# A nanobody against a cyclophilin TM1367-like protein

The surface this nanobody covers is made of strands bearing aromatic and polar side chains, a helical proline, and loops with mostly small or nonpolar residues. It belongs to the target, a cyclophilin TM1367-like domain-containing protein from Chloroflexota.

Target sequence: MGETKVRFTIDQVTLEGDMNSTELAQHVLKLLPINSNIQTWGDELYFPITSCGETTDISVETVNKGDIAYWPPGNSVCLFWGPTPISEEGEIRPASPVTVIGKVEGDATMLSNVKNGKSITVDLIRDY

Starting nanobody (VHH): QVQLQESGGGLVQTGGSLRLSCKASGRTDNLLQMAWSRQAPGKQREFVASILLYSGYTYYSGSVKGRFTVSRDNAKETVYLQMNDLKPEDSAVYYCAAADNLLGLANIDYYDYWGRGTQVTVSS

Backbone model:
């Protein structure tokens, strides 16, 4: 369950996400709408955003399928739907520690066919 | 752009050790991984070792695993290759490489920036 919903659009693929209450999630929400380009890395995509600055949010070394995360080295938001090239069996491991900032609704494996370099937009979904 | 400068090559006896350095300069804040390759006369350039700059994960070719160690400095602008138990077949020009993507790992075709190399010669 999320308090604030966003929409990710890559070509004709759309996914909704629920953003959590982390400082980084709130910083990302202030940047919406976002227009960027994705890079893929195993069963992960990531795209750069405008800098979020420093936070006190906790970083993790592994994530779960469907997690939305912020990755500081690339100043990027990440979406995960499966293992990365450095993942061991049974885990999803980012290139370095990330902060989980939300979760994709539904089946994140819809992203399995998106191509490196494609544009992505992120929009706020207003709820009345 | 990124410029890479290798140093530390030289002549060493079989069984000896040598440490190479590679300094990255220019627009280095986007670099995500760095690697070492080598090329002996008459041979194709081959992967030696790589490191993901922000996690420290390392990859090694089978021919050097257990003898060579790749590492990085705290600023992630210099990588090192510690070469121990050197053998005559390790003689080559060693090249530093870097990428601002995560695709490279052990595949040298995905590294976009290359140094000019440093010679390592291992004598009998």
């Amino acid at each position: 369950m999320g308090e604030t919903k966003v929409r990710f659009t890559i070509d004709q693929v759309t996914l909704e996400g629920d953003m959590n209450s982390t400082e980084l999630a709130q910083h990302v929400l202030k940047l919406l709408p976002i227009n960027s380009n994705i890079q893929t890395w195993g069963d992960e995509l990531y795209f750069p955003i405008t800098s979020c600055g420093e936070t006190t949010d906790i970083s993790v070394e592994t994530v779960n399928k469907g997690d939305i995360a912020y990755w500081p080295p690339g100043n990027s938001v990440c979406l995960f739907w499966g293992p990365t090239p450095i993942s061991e069996e049974g885990e999803i491991r980012p290139a370095s520690p990330v902060t989980v900032i939300g979760k994709v609704e539904g089946d994140a494996t819809m992203l399995s066919n998106v191509k490196n370099g494609k544009s992505i937009t992120v929009d706020l979904i207003r709820d009345y | 752009q990124v410029q890479l400068q290798e140093s530390g090559g030289g002549l060493v006896q079989t069984g000896g050790s040598l440490r190479l350095s590679c300094k990255a300069s220019g627009r280095t804040d986007n670099l995500l991984q760095m690697a070492w390759s080598r090329q002996a006369p008459g041979k194709q350039r081959e992967f030696v070792a790589s490191i993901l700059l922000y996690s420290g994960y390392t990859y090694y070719s089978g021919s050097v695993k257990g003898r060579f160690t790749v590492s990085r400095d705290n600023a992630k602008e210099t990588v090192y290759l510690q070469m121990n138990d050197l053998k005559p077949e390790d003689s080559a020009v060693y090249y530093c490489a870097a990428a601002d993507n995560l695709l490279g790992l052990a595949n040298i075709d995905y590294y976009d920036y290359w140094g000019r190399g440093t010679q390592v010669t291992v004598s009998s």

On the target, the site comprises Q39, T40, W41, Y46 and W71 in strands, P73 in a helix, and P85, I86, A95 and S96 in loops. Numbering runs sequentially along each chain and follows no antibody scheme.

All structures and effects here are computed rather than measured, by comparing modelled interfaces. Each trial is made from, and judged against, the parent sequence, meaning the best design up to that point.

## Trial 1: A106D

What does A106D do by adding a negative charge to the binder's CDR3?

Prediction: Computed binding goes down, and the starting sequence stays. Neither design can be placed reliably on the target, so the comparison is uncertain and no contact explains it.

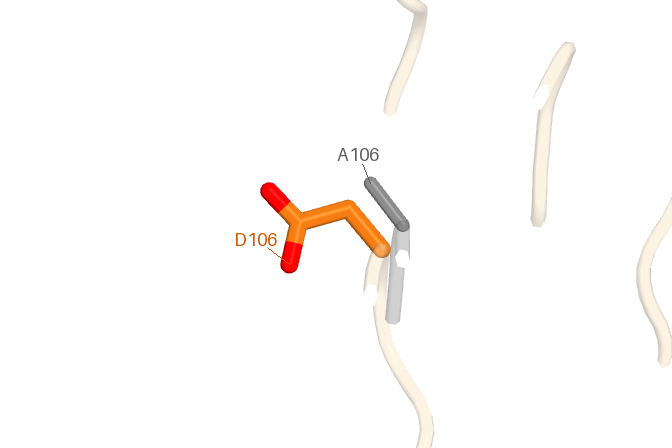
A106D is shown with the old side chain gray and the new one orange; target residues, blue in these close-ups, are too distant to appear. The close-ups each come from a single predicted structure, whose polar contacts are dashed; the discussion ignores those that don't recur across predictions.

## Trial 2: L103R

How does the binder fare with L103R, a change from nonpolar to positive in CDR3?

Prediction: It is predicted to bind more tightly, and L103R is carried forward. A credible pose now emerges, with R103 grazing target T40 and N116. Arginine may suit these polar neighbours, but such light contact hardly explains the gain.

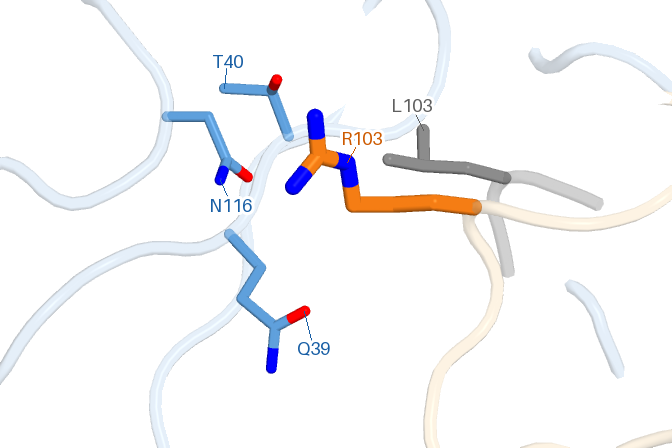
L103R is shown with target Q39, T40 and N116.

## Trial 3: D29S/L52F

What follows from D29S/L52F, which removes a CDR1 charge and enlarges a CDR2 side chain?

Prediction: Predicted affinity decreases, and both substitutions are dropped. In the parent sequence, D29 has no consistent partner, while L52 rests against target I86 and A95. The variant's placement is uncertain. Phenylalanine may crowd those loop residues, but the two effects cannot be separated.

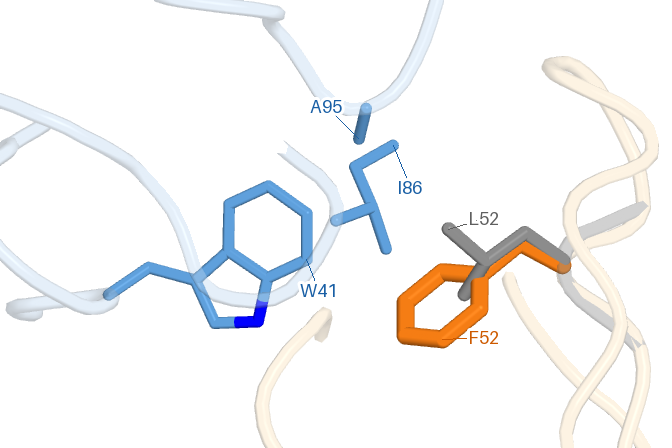
L52F is overlaid on the parent pose beside target W41, I86 and A95.

## Trial 4: A106D

With R103 now in CDR3, what is the effect of A106D?

Prediction: It is predicted to destabilize the complex greatly and is not kept. A106 makes no lasting contact with the target, yet the aspartate variant has no dependable pose. The contacts offer no explanation.

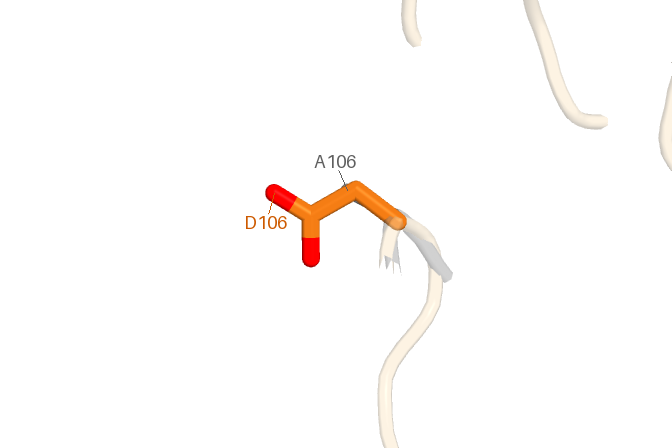
A106D is overlaid on the parent pose, with no target residue near enough to draw.

## Trial 5: L102T

What happens when L102T puts a smaller, more polar residue in CDR3?

Prediction: Computed binding falls sharply, so L102 stays. This leucine nestles among target W41, Y46, W71 and A95, and also forms a backbone hydrogen bond to W41. With threonine, the binder has no clear placement. Threonine retains the backbone groups, so the likely loss is leucine's nonpolar bulk against the aromatic rings.

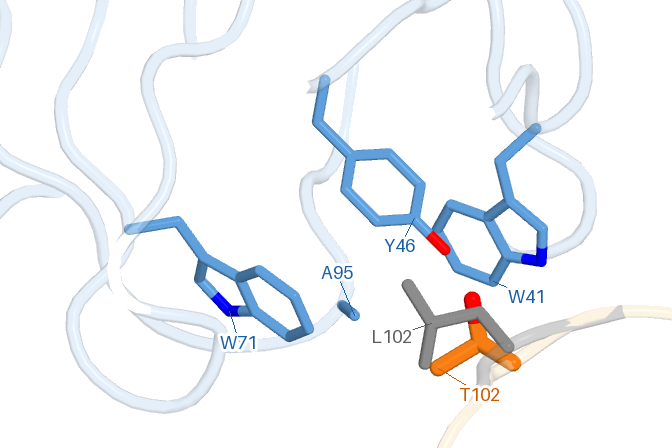
L102T is overlaid on the parent pose among target W41, Y46, W71 and A95.

## Trial 6: Y54L

How does Y54L, an aromatic-to-aliphatic substitution in CDR2, affect the design?

Prediction: The variant is predicted to bind more weakly and is set aside. Binder Y54 lies against target P73, whereas the leucine variant cannot be positioned with confidence. Aromatic rings often stack favorably on proline, and leucine probably cannot replace that flat face.

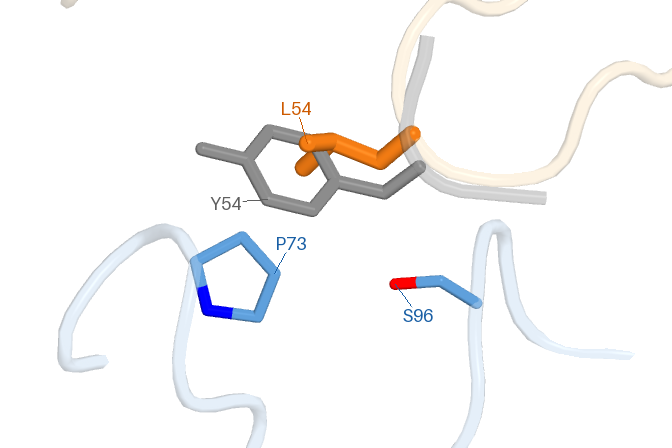
Y54L is shown with target P73 and S96.

## Trial 7: N101R/Y110D

What comes of N101R/Y110D, which adds one charge of each sign to CDR3?

Prediction: Predicted affinity increases, and both substitutions join the parent sequence. N101 only brushes target Q39, and R101 brushes both Q39 and Y46. Binder position 110 has no regular partner before or after.

The clearer changes occur nearby. The backbone hydrogen bond of binder L102 moves from target W41 to Y46, binder R103 gains one to W41, and binder L105 settles against target I86. This suggests that CDR3 seats differently, though this trial alone cannot credit either substitution.

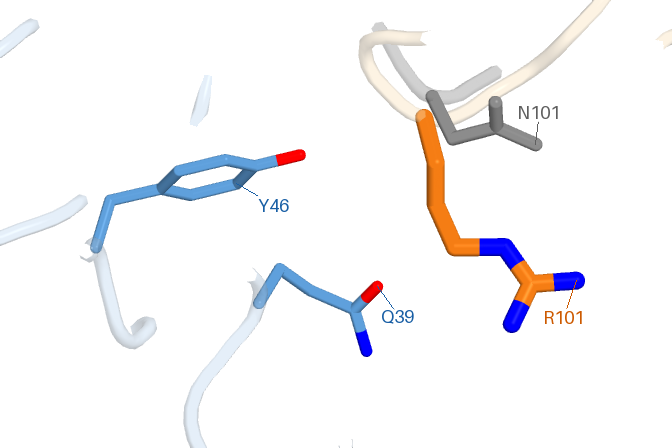
N101R is shown with target Q39 and Y46.

## Trial 8: R101N

What if R101N restores the CDR3 asparagine while D110 remains?

Prediction: Computed binding drops steeply, and R101 is retained. Either residue only skims target Q39 and Y46. With asparagine, however, the backbone hydrogen bond to target W41 passes from binder R103 back to L102. R103 instead bonds to target Q39, and binder L105 leaves target I86. This isolates R101 as important, probably through its influence on how the loop sits.

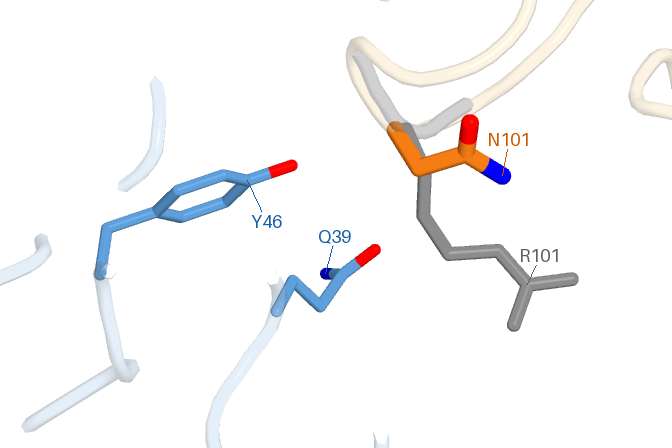
R101N is shown with target Q39 and Y46.

## Trial 9: R101N/R103H

How does the design respond when R101N/R103H replaces both CDR3 arginines?

Prediction: It is predicted to bind far more weakly, and the parent sequence stands. N101 grazes target Q39, while H103 lightly meets target Q39, T40 and N116. The backbone hydrogen bond to target W41 again shifts from binder position 103 to L102, and binder L105 loses target I86. R101N alone produces much the same pattern, so the part played by histidine is unclear.

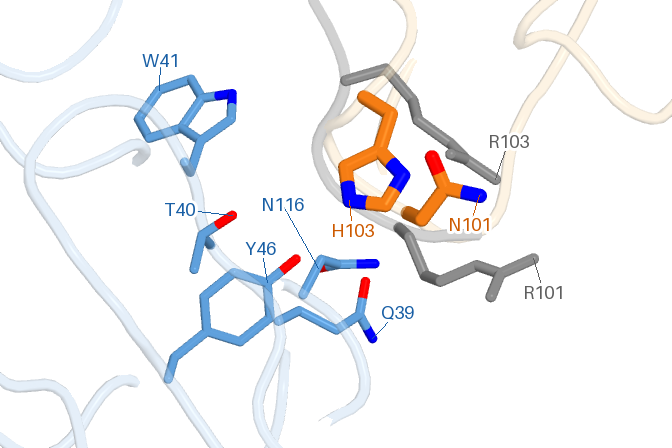
R101N/R103H is shown with target Q39, T40, W41, Y46 and N116.

## Trial 10: L32F/Y54S

What results from L32F/Y54S, which adds a ring to CDR1 and removes one from CDR2?

Prediction: Predicted affinity decreases greatly, and neither substitution is kept. In the parent sequence, L32 leans on target W71 and Y54 on target P73. The variant lacks a trustworthy pose. Losing the ring at binder position 54 is a plausible cause, consistent with Y54L, but crowding by F32 could also contribute.

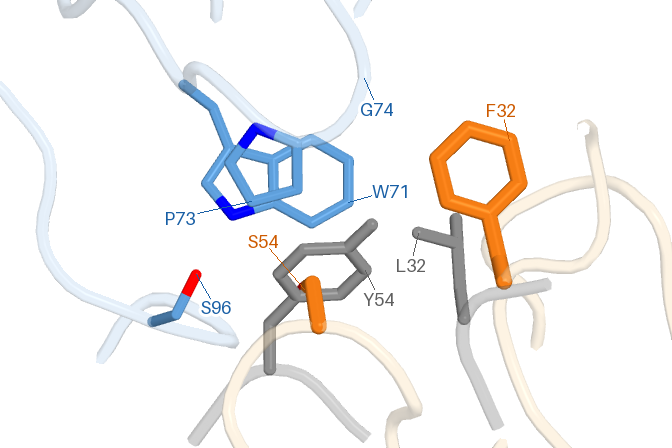
L32F/Y54S is shown with target W71, P73, G74 and S96.

## Trial 11: L105T

What is the effect of L105T, which shortens a CDR3 side chain and adds a hydroxyl?

Prediction: The substitution is predicted to destabilize the complex severely, so L105 remains. The leucine sits against target I86, and with threonine the binder's position becomes uncertain. A short, polar side chain probably covers the nonpolar isoleucine poorly.

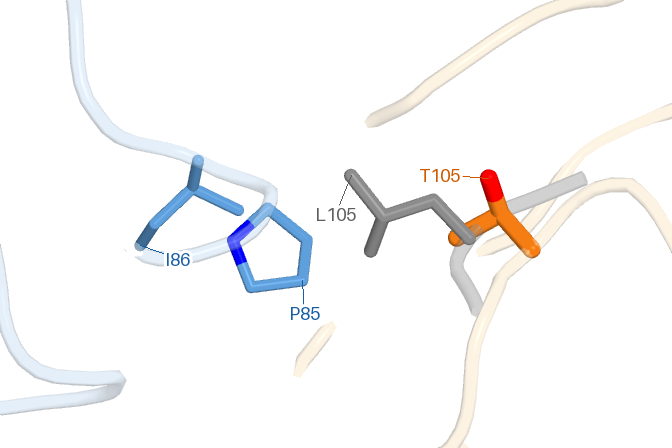
L105T is shown with target P85 and I86.

## Trial 12: R103L

With R101 and D110 present, what does R103L do by restoring the original CDR3 leucine?

Prediction: Computed binding goes up, and L103 enters the parent sequence. Both residues form the backbone hydrogen bond to target W41, so the contacts do not account for the gain. Since arginine is favored in trial 2, the preference appears to depend on the rest of the loop. Perhaps a second positive charge is unhelpful once R101 is close by.

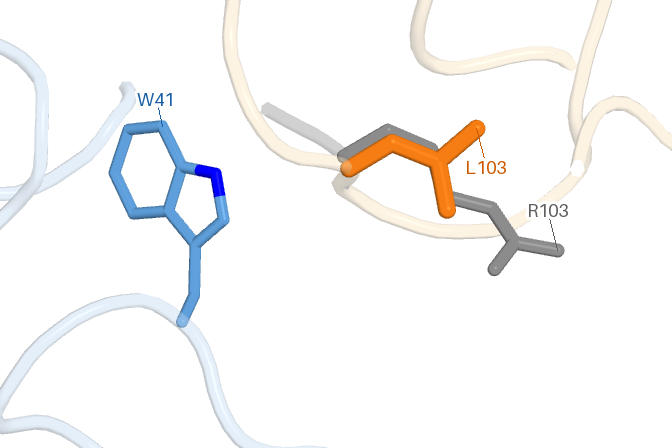
R103L is shown with target W41.

## Trial 13: S55R

What happens when S55R puts a long, charged side chain in CDR2?

Prediction: The variant is predicted to bind more weakly, and S55 stays. Serine touches target S96 and hydrogen-bonds to the backbone of target A95. Arginine keeps both interactions and adds a salt bridge to target E61, a hydrogen bond to the target's P94 backbone, and packing against target R93 and A95.

However, its charge sits near the positive R93, while binder L32 loses target P73 and binder L52 loses target A95. Repulsion and disturbed packing probably outweigh the new contacts.

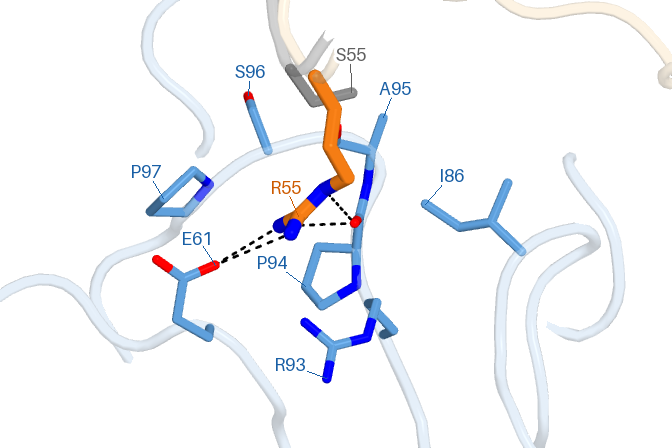
S55R is shown with target E61, I86, R93, P94, A95, S96 and P97.

## Trial 14: L103F

How does the complex respond to an aromatic ring introduced into CDR3 by L103F?

Prediction: Predicted affinity falls a long way, and L103 is retained. The backbone hydrogen bond to target W41 persists, so the contacts leave the loss unexplained. The rigid ring may fit this loop less easily than leucine or flexible arginine.

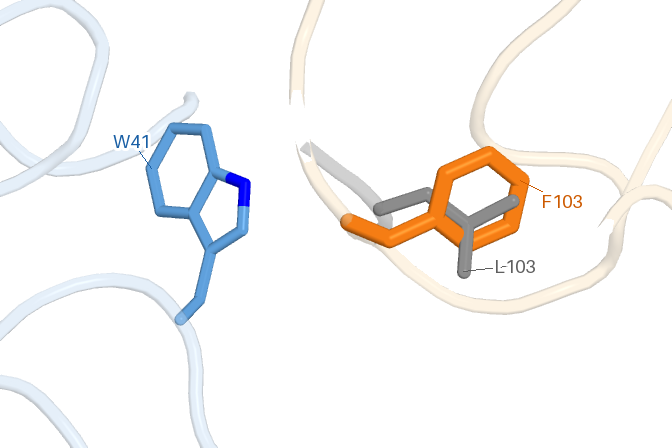
L103F is shown with target W41.

## Trial 15: A106D

What does A106D do in a CDR3 that carries R101, L103 and D110?

Prediction: It is predicted to stabilize the complex and is carried forward. Neither alanine nor aspartate keeps in contact with the target, so the effect is presumably indirect, perhaps through loop shape or charge balance. The same substitution lowers computed binding in trials 1 and 4, showing how much the surrounding sequence matters.

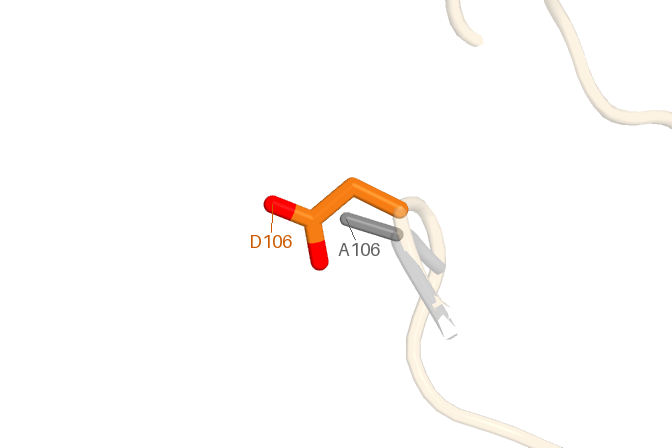
A106D is shown with no target residue close enough to include.

## Trial 16: L52T/L103F

What follows from L52T/L103F, which replaces a leucine in each of CDR2 and CDR3?

Prediction: Computed binding goes far down, and the parent sequence is unchanged. Binder L52 fits against target W41, I86 and A95, and binder L103 has its backbone hydrogen bond to W41. The variant cannot be placed reliably. Threonine may lose nonpolar packing, but L103F is already very costly alone, so the effect of L52T is unresolved.

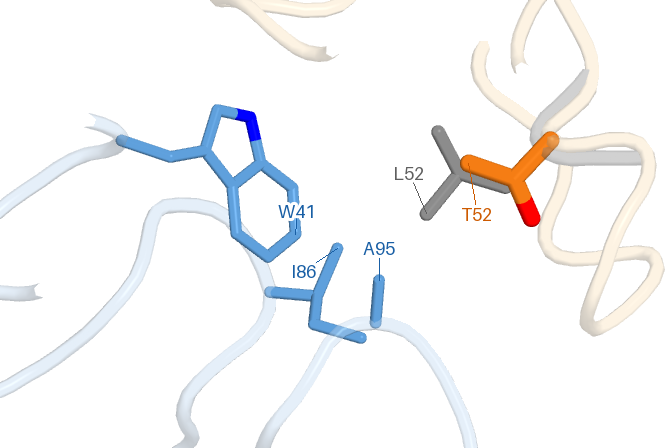
L52T is overlaid on the parent pose beside target W41, I86 and A95.

## The resulting design

The best design is the one from trial 15, which differs from the start by N101R/A106D/Y110D. It is predicted to bind far more tightly than the starting nanobody, and its interface is modelled with confidence.

Final sequence: QVQLQESGGGLVQTGGSLRLSCKASGRTDNLLQMAWSRQAPGKQREFVASILLYSGYTYYSGSVKGRFTVSRDNAKETVYLQMNDLKPEDSAVYYCAAADRLLGLDNIDDYDYWGRGTQVTVSS

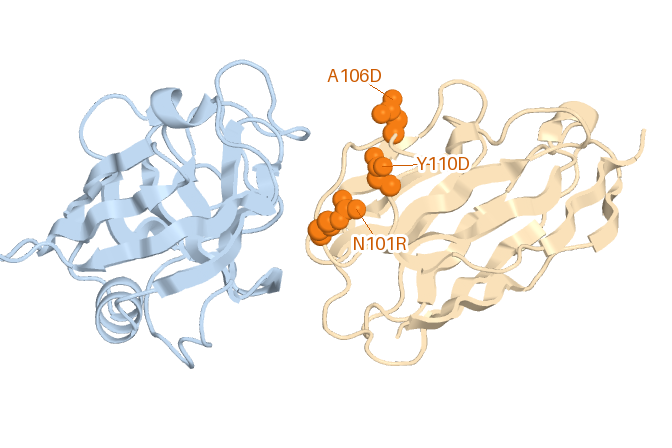
The whole final complex is shown with the target pale blue, the binder pale orange and the N101R/A106D/Y110D side chains as orange spheres.

## What this target wants from a binder

The predictions favor a mostly nonpolar interface supported by backbone hydrogen bonds. In CDR3, L102 lies among target W41, Y46, W71 and A95, and L105 covers target P85 and I86. Binder L102 and L103 form backbone hydrogen bonds to target Y46 and W41, respectively.

In CDR2, they favor an aromatic Y54 against target P73 and a small, polar S55 at target A95 and S96. The remaining packing comes from binder L32 on target W71 and P73, binder L52 on target W41, I86 and A95, and binder Y57 on target I86, though none of these is varied alone.

Binder R101 is favored, apparently for seating CDR3. D106 helps only in the background containing R101, L103 and D110, and the separate contribution of D110 is unknown. The predictions argue against threonine at binder position 102 or 105, asparagine at 101, phenylalanine at 103, arginine at 55, and loss of the ring at 54.